Mutations in a minibinder designed against an MmcQ/YjbR family protein

The target was an MmcQ/YjbR family DNA-binding protein from Bacteroidota.

Target sequence: MSPAETLYHQIAAELPDAVESKMFGAKCLKAPNGKALAMYWKDCMVFKLTGDAAAAALSLDGAQVFTPMDNRPMNGWILVPFDYAERWKGLAEEALAYVRQIEK

Starting binder sequence: DEEETETVRDIIDAFKIFFAIIMDDNDDTDDDDISADTIRSILSSFERELRRNGIRGVEAAIEVLKSIISAA

Folding the sequences together gives this model.
Amino acid sequence: MSPAETLYHQIAAELPDAVESKMFGAKCLKAPNGKALAMYWKDCMVFKLTGDAAAAALSLDGAQVFTPMDNRPMNGWILVPFDYAERWKGLAEEALAYVRQIEK
Amino acid sequence: DEEETETVRDIIDAFKIFFAIIMDDNDDTDDDDISADTIRSILSSFERELRRNGIRGVEAAIEVLKSIISAA
Repeated sequence: MSPAETLYHQIAAELPDAVESKMFGAKCLKAPNGKALAMYWKDCMVFKLTGDAAAAALSLDGAQVFTPMDNRPMNGWILVPFDYAERWKGLAEEALAYVRQIEK
Repeated sequence: DEEETETVRDIIDAFKIFFAIIMDDNDDTDDDDISADTIRSILSSFERELRRNGIRGVEAAIEVLKSIISAA
């Protein structure tokens, strides 16, 4: 298991209101309301963010709007590379706070 | 061809996470599904990506993607 995947699972365990899940085989973290707050992707994490938290995440070198398909950016989902893994837990906390407010 | 097989798997994995996010973003209390036109557009984009990478089993790969959508 890579260091990135190990840290992903550690963050999932430390985020008390979130649960590890999968959607179509893709690893994700879900809030209590069932909304996905983060995904794991190729040694990176991808966070559902808005407002100042999204802007702060995008300011990190190598972070980007998640674009797994060419020409189809996924607005609101920010990929943050392992180079900024020390930021991942804080970003997950911001994402959880955000998605919990989304009406389901 | 092992290189082609890995490329196809990477493209399918990208579709899976893309579709997962799309489904999660569109899941609300009163609306259930992505339109048929949007699904066709997504499948066309992946078909083009497969062909751009020189993949020969495009029809089979598309059927895998369709089965993932149907399971949703």

All structures and binding effects described here, however plausible, were computed and not measured.

In the first trial, binder phenylalanine 18 was mutated to tyrosine, and predicted binding was essentially unchanged from the reference, the best design so far and at this point the starting one. Phe18, in the first helix, lay against the target's loop residues Pro68, Met69, Arg72 and Met74. Tyrosine kept this packing and added a hydrogen bond to Arg72, but the bond brought no evident gain and the mutation was not retained.

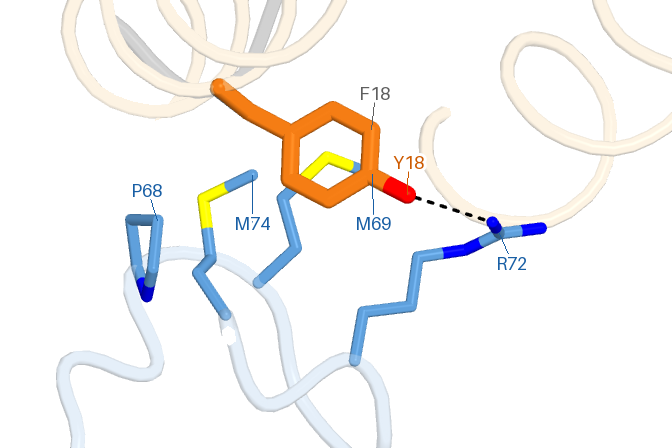
Binder phenylalanine 18 to tyrosine, with the old side chain in gray, the new one in orange, and target Pro68, Met69, Arg72 and Met74 in blue. Dashes in these pictures mark polar contacts in a single prediction; the text goes by what most predictions agree on, which may be fewer bonds.

Mutating aspartate 24 to leucine, also in the first helix, was predicted to weaken binding greatly. Asp24 had touched the target's Met23 and Ala36, hydrogen-bonded to the backbone of Ala36, and formed a backbone hydrogen bond with Lys35. The variant could not be placed reliably on the target. A leucine side chain cannot form hydrogen bonds, which may explain the loss.

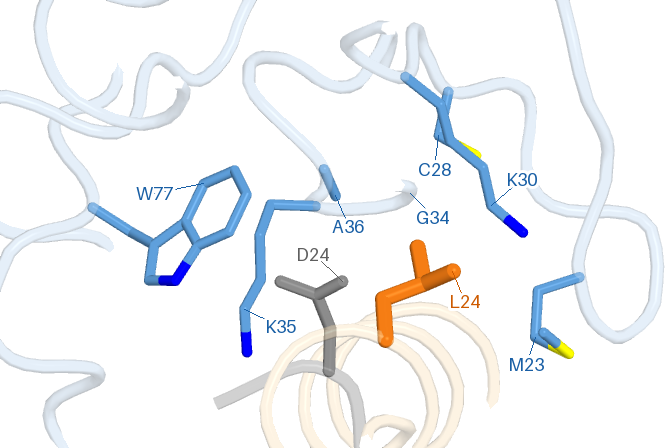
Binder aspartate 24 to leucine, near target Met23, Gly34, Lys35, Ala36 and Trp77.

The next trial changed arginine 40 to aspartate, with a neutral predicted effect. Neither residue at this second-helix position made a lasting contact with the target, which probably explains why a reversal of charge mattered so little. Binder Ile22 lost contact with target Met74 at no apparent cost, and the reference stayed as it was.

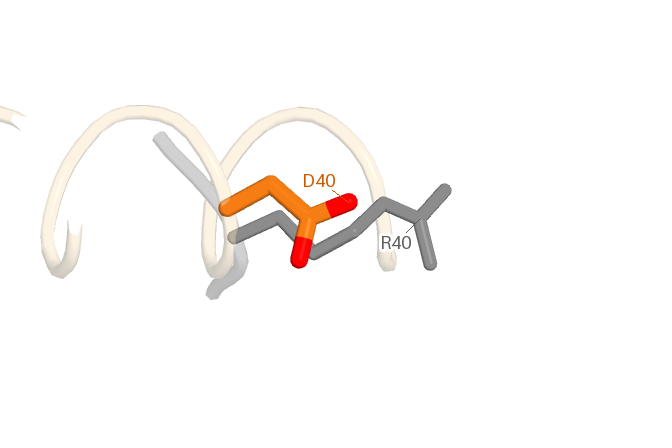
Binder arginine 40 to aspartate, with no target residue near enough to show.

For aspartate 24 to arginine, the predicted effect was strongly negative. No dependable model of the complex emerged. Arginine is polar, but it is long and positively charged, and it presumably could not reproduce the close approach of aspartate to the target's Lys35 and Ala36.

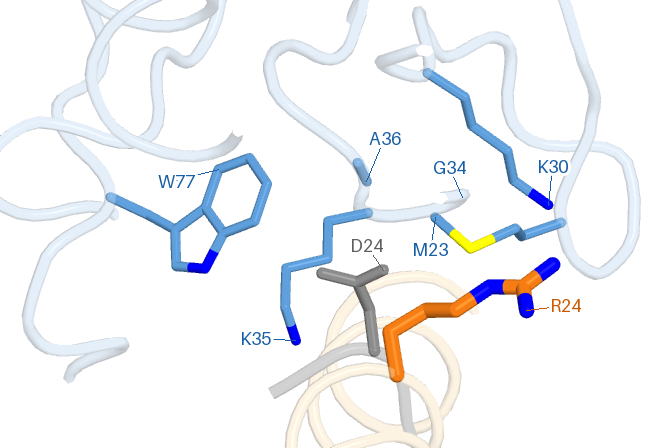
Binder aspartate 24 to arginine, near target Met23, Lys30, Lys35, Ala36 and Trp77.

Changing phenylalanine 46 to arginine in the second helix was predicted to weaken binding. Arginine still touched target Met69, as phenylalanine had, and binder Phe15 now reached it too. However, binder Ser41 lost its backbone hydrogen bond with target Arg72, Ser45 lost its hydrogen bond to the same residue, and the salt bridge from binder Arg52 to target Asp70 disappeared. The aromatic ring may have helped to seat this helix against the target loop.

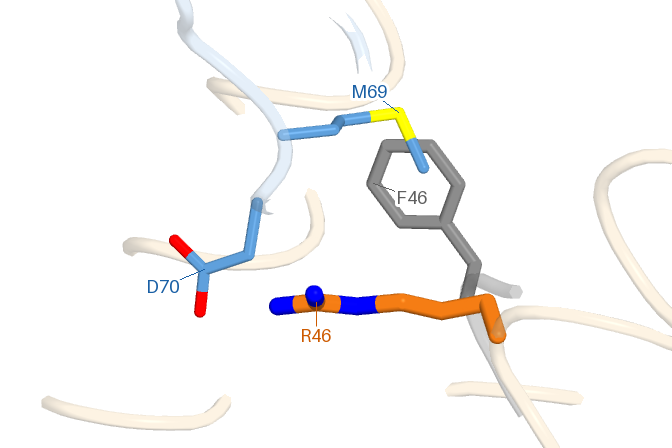
Binder phenylalanine 46 to arginine, beside target Met69 and Asp70.

One trial combined phenylalanine 18 to methionine, alanine 20 to isoleucine and aspartate 25 to asparagine, and its predicted effect was negative. Met18 kept the partners of Phe18, while Ile20 added target Met39 to the Met23 and Phe24 that alanine had touched. Asn25 gave up the salt bridge with target Lys48 and only grazed Lys35. Binder Ile17, Ile22 and Asp24 also lost their contacts with target Ala26, Met74 and Met23, respectively. The missing salt bridge was a plausible cause, but the three effects could not be separated.

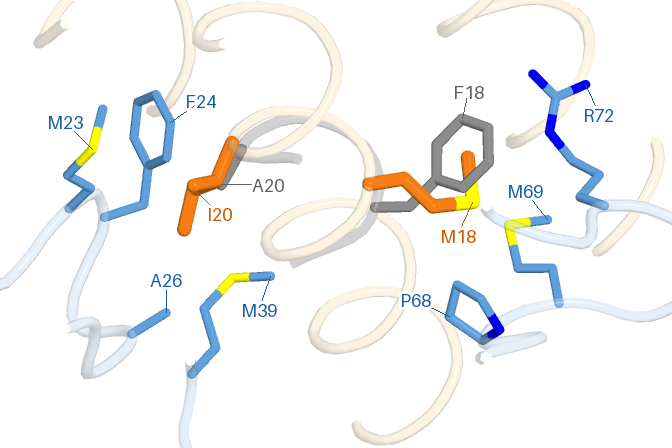
Binder phenylalanine 18 to methionine and alanine 20 to isoleucine, with target Met23, Phe24, Met39, Pro68, Met69 and Arg72.

Aspartate 24 to phenylalanine was predicted to weaken binding. The position of this variant on the target was uncertain, so no new contacts could be assigned. Together with the leucine and arginine results, this suggested that the site beside target Ala36 suited a short side chain able to hydrogen-bond.

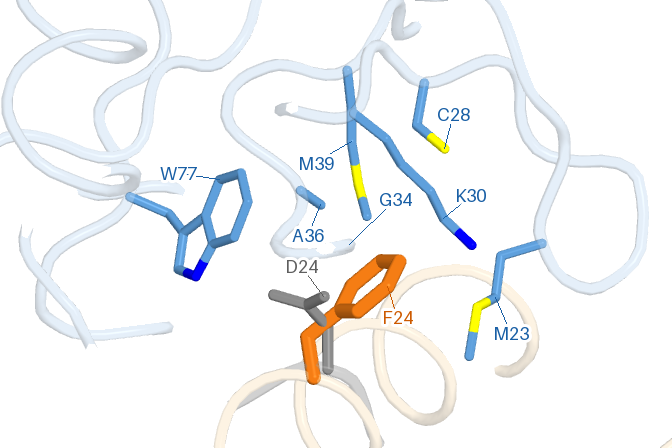
Binder aspartate 24 to phenylalanine, near target Met23, Ala36, Met39 and Trp77.

When aspartate 25 was mutated to phenylalanine, predicted binding weakened sharply. The carboxylate had paired with Lys48 on a target strand, and without it no trustworthy bound arrangement was found. A bulky, uncharged ring is a poor partner for the lysine's charge. Since the Asn25 variant had also fared badly, the negative charge probably mattered here.

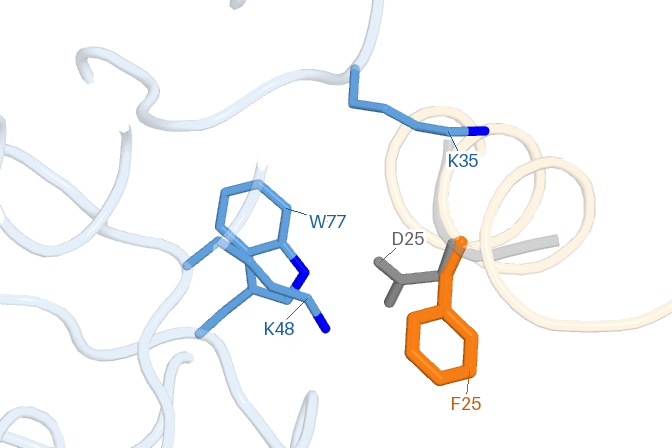
Binder aspartate 25 to phenylalanine, near target Lys35, Lys48 and Trp77.

The mutation of isoleucine 21 to valine had a negative predicted effect. Ile21 extended from the first helix into a hydrophobic patch formed by the target's Met39, Phe66, Met74 and Trp77. Valine, one carbon smaller, no longer reached Phe66. The contact of binder Ile22 with target Met74 was also lost, as was the backbone hydrogen bond between binder Ser41 and target Arg72. The patch appeared to need the full length of isoleucine.

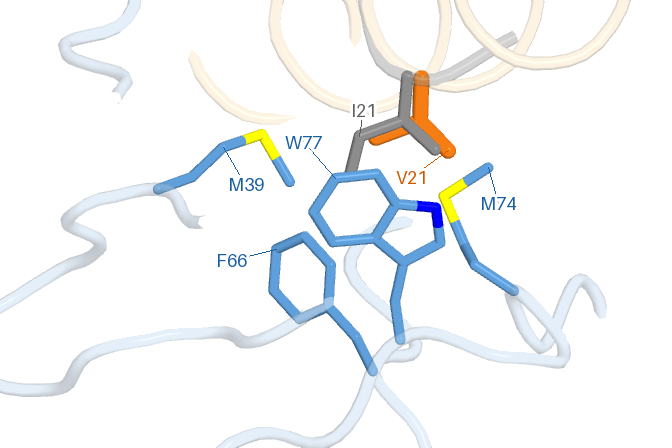
Binder isoleucine 21 to valine, with target Met39, Phe66, Met74 and Trp77.

Isoleucine 17 to arginine, alanine 20 to lysine and phenylalanine 46 to tryptophan were together predicted to weaken binding severely. In the reference, Ile17 nestled among target Ala26, Met39, Trp41, Phe66 and Pro68, Ala20 faced target Met23 and Phe24, and Phe46 met target Met69. The variant gave no reliable complex. Forcing positive charges onto a nonpolar surface was a likely cause, although no single mutation could be blamed.

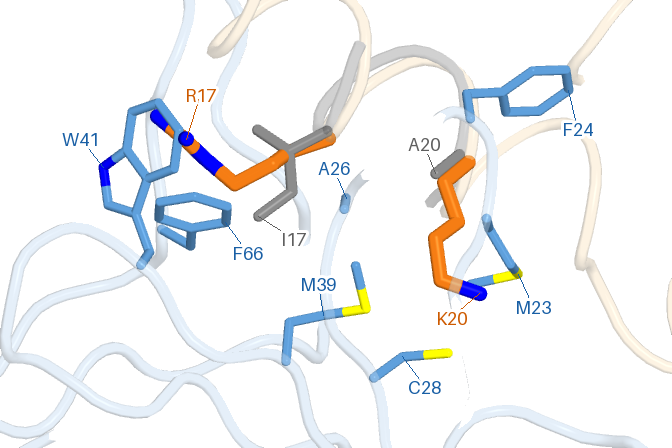
Binder isoleucine 17 to arginine and alanine 20 to lysine, overlaid on the reference pose, with target Met23, Phe24, Ala26, Met39, Trp41 and Phe66.

Replacing aspartate 27 with alanine made no appreciable difference to predicted binding. Asp27, late in the first helix, had only brushed target Lys35 and Lys104, and alanine made no persistent contact. This peripheral charge seemed dispensable, but the mutation offered no advantage and was not kept.

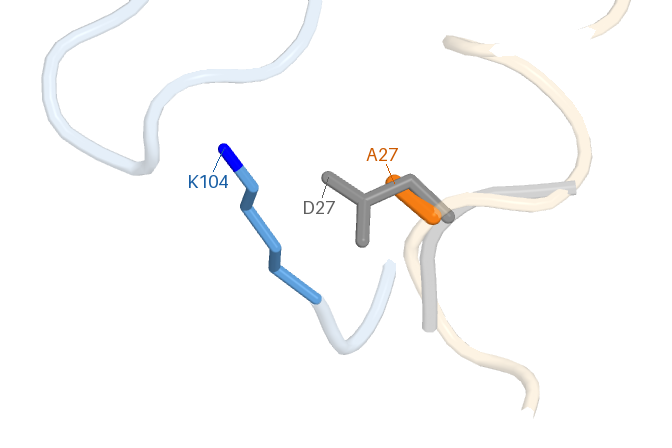
Binder aspartate 27 to alanine, near target Lys104.

Alanine 14 to arginine, aspartate 24 to asparagine and serine 70 to glutamate were together predicted to strengthen binding. Arg14 preserved the packing of alanine against target Trp41 and Pro68 and added a hydrogen bond to the Pro68 backbone. Asn24, close to aspartate in size and shape, kept the contacts with target Met23, Lys35 and Ala36, hydrogen bonds included, so a negative charge was apparently not required there. Position 70, in the third helix, had no stable target contact before or after. The new hydrogen bond may have contributed, but the gain could be credited only to the set. All three mutations entered the new reference.

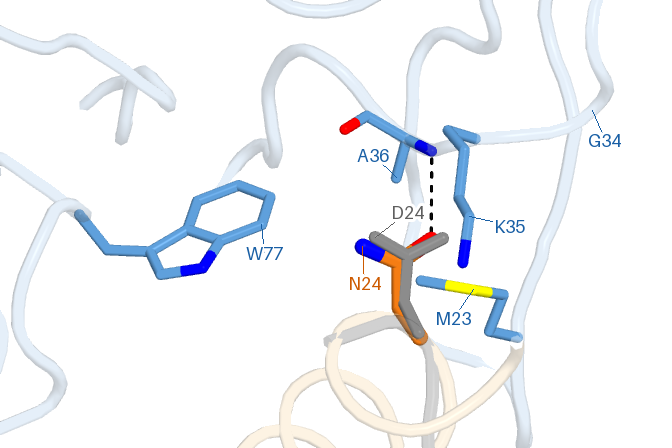
Binder aspartate 24 to asparagine, with target Met23, Gly34, Lys35, Ala36 and Trp77.

Phenylalanine 15 to leucine gave a negative predicted effect. Phe15, in the first helix, had made no regular contact with the target. Leucine touched target Met69, but binder Phe46 ceased to do so. The ring may have served within the binder, holding neighbouring side chains in place, in which case a new target contact was poor compensation for its removal.

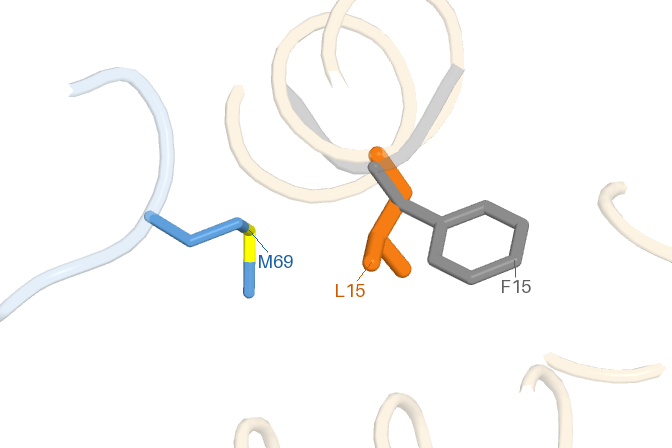
Binder phenylalanine 15 to leucine, near target Met69.

For isoleucine 69 to valine, the predicted effect was positive. Neither side chain at this third-helix position engaged the target, though binder Ser45 gained a contact with target Met69. A small adjustment among the helices was possible, but the contacts did not clearly explain the improvement. Val69 was carried forward in the reference.

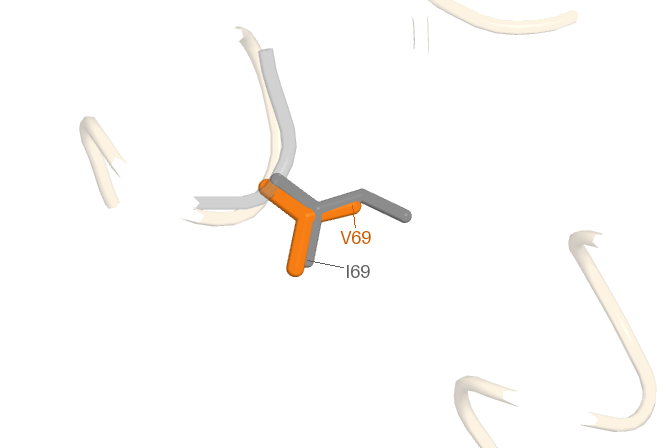
Binder isoleucine 69 to valine, with no target residue near enough to show.

Mutating isoleucine 17 to alanine was predicted to weaken binding substantially. Alanine still touched target Trp41 and Phe66 but fell short of Ala26, Met39 and Pro68. Binder Asp27 also lost a backbone hydrogen bond with target Lys35. A new salt bridge between binder Asp13 and target Lys42 did not make up for these losses, probably because the middle of the hydrophobic surface was left underfilled.

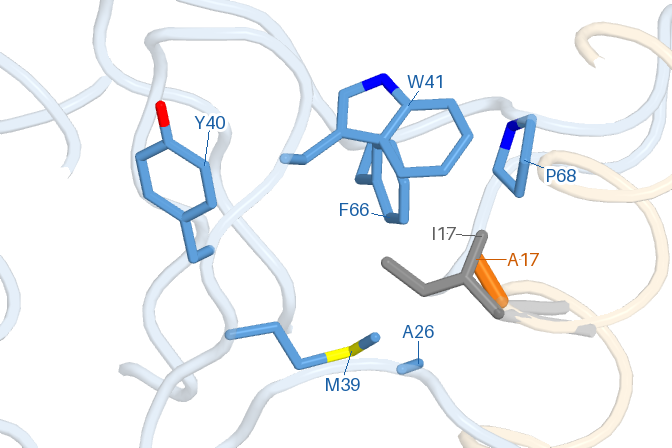
Binder isoleucine 17 to alanine, with target Ala26, Met39, Trp41, Phe66 and Pro68.

The predicted effect of aspartate 13 to threonine was strongly negative. Both residues rested against target Trp41, so the local contact did not account for it. The losses lay further away: the backbone hydrogen bond of binder Asp27 and the salt bridge of binder Asp28, both with target Lys35, and the contact of binder Ser45 with target Met69. Threonine is branched near the backbone and lacks a charge to complement target Lys42, and either property might have shifted the first helix.

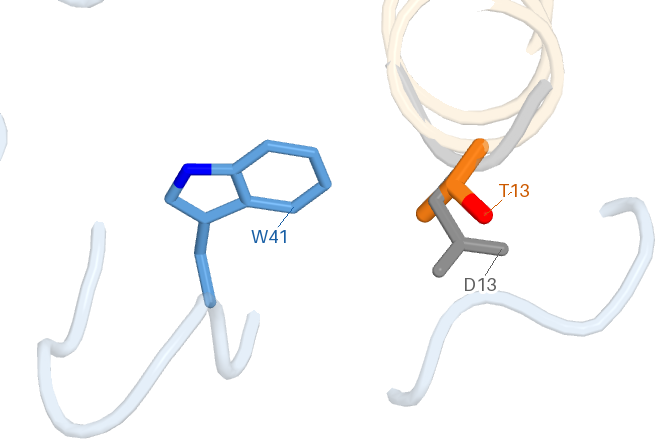
Binder aspartate 13 to threonine, beside target Trp41.

Changing lysine 16 to arginine was predicted to strengthen binding. Lys16, in the first helix, had made only glancing contact with target Phe24, whereas arginine hydrogen-bonded to that residue's backbone. With the charge unchanged, the gain probably came from the guanidinium group, which reaches further and offers more hydrogen-bond donors. This variant became the reference.

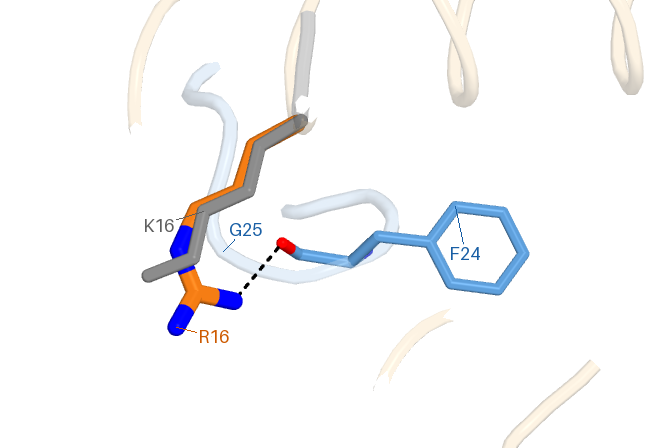
Binder lysine 16 to arginine, with target Phe24 and Gly25.

Phenylalanine 15 to leucine, made this time in the updated reference, was predicted to weaken binding greatly. Neither residue held a contact with the target, yet binder Ile21 lost its packing against target Met39. In both backgrounds the mutation had disturbed another hydrophobic contact, which supported an indirect, structural role for Phe15.

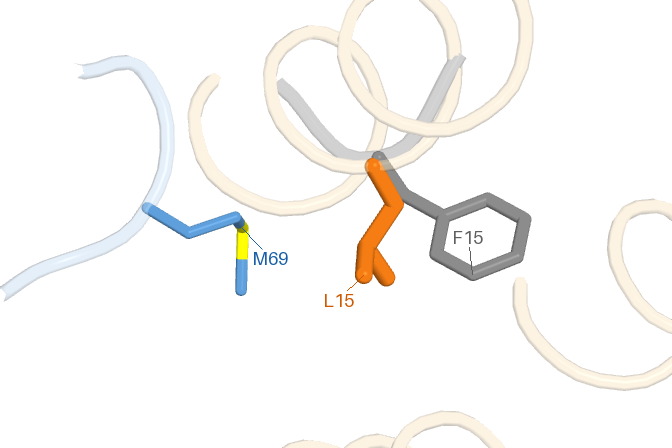
Binder phenylalanine 15 to leucine in the updated reference, near target Met69.

Combining glutamate 2 to alanine, isoleucine 17 to alanine and isoleucine 22 to tyrosine had a large negative predicted effect. Position 2 stayed clear of the target. Ala17 again retained only target Trp41 and Phe66, and Tyr22 scarcely reached target Met74, against which isoleucine had lain. Binder Asp28 gained a contact with target Lys104. Since Ala17 alone had been very damaging, it could have explained the result, leaving the other two mutations unresolved.

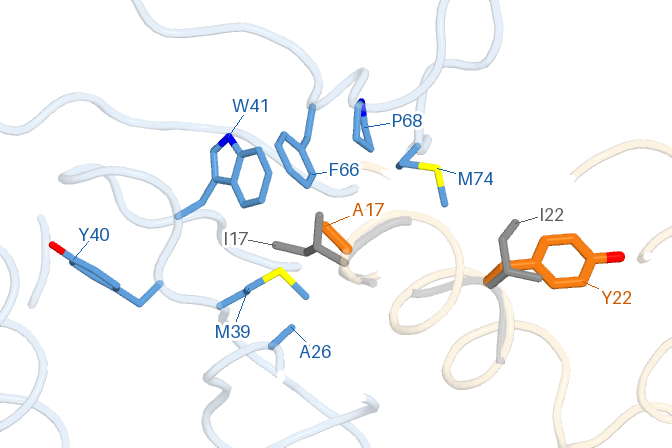
Binder isoleucine 17 to alanine and isoleucine 22 to tyrosine, with target Ala26, Met39, Trp41, Phe66, Pro68 and Met74.

The best design overall carried alanine 14 to arginine, lysine 16 to arginine, aspartate 24 to asparagine, isoleucine 69 to valine and serine 70 to glutamate. It was predicted to bind far more strongly than the starting design, and its interface was modelled with confidence.

Final binder sequence: DEEETETVRDIIDRFRIFFAIIMNDNDDTDDDDISADTIRSILSSFERELRRNGIRGVEAAIEVLKSIVEAA

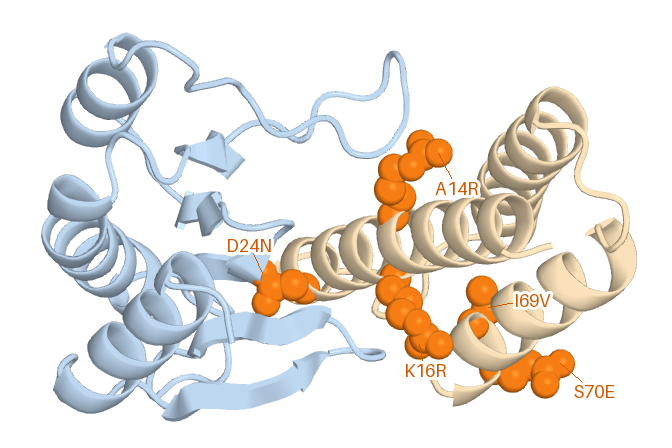
The final complex, with the target in pale blue, the binder in pale orange, and side chains that differ from the start as orange spheres.

Taken together, the predictions favored a first helix that filled the target's hydrophobic surface around Met39, Trp41, Phe66, Met74 and Trp77 with isoleucines at binder positions 17 and 21. An aromatic residue at position 18, either phenylalanine or tyrosine, suited the target loop from Pro68 to Met74, with binder Phe46 alongside target Met69. Around this core they favored well-matched polar groups: a short hydrogen-bonding residue at position 24 for the backbone of target Ala36, an aspartate at 25 for target Lys48, and an arginine at 16 for the backbone of target Phe24. Binder Arg14 bonded similarly to target Pro68, although its benefit was never isolated.

The predictions argued against shrinking binder Ile17 or Ile21, placing large residues at 24 or 25, and putting arginine at 46. Adding positive charges at 17 and 20 also looked unfavorable, though it was tested only in combination. They further favored keeping binder Asp13 and Phe15, whose importance was not apparent from their direct contacts with the target.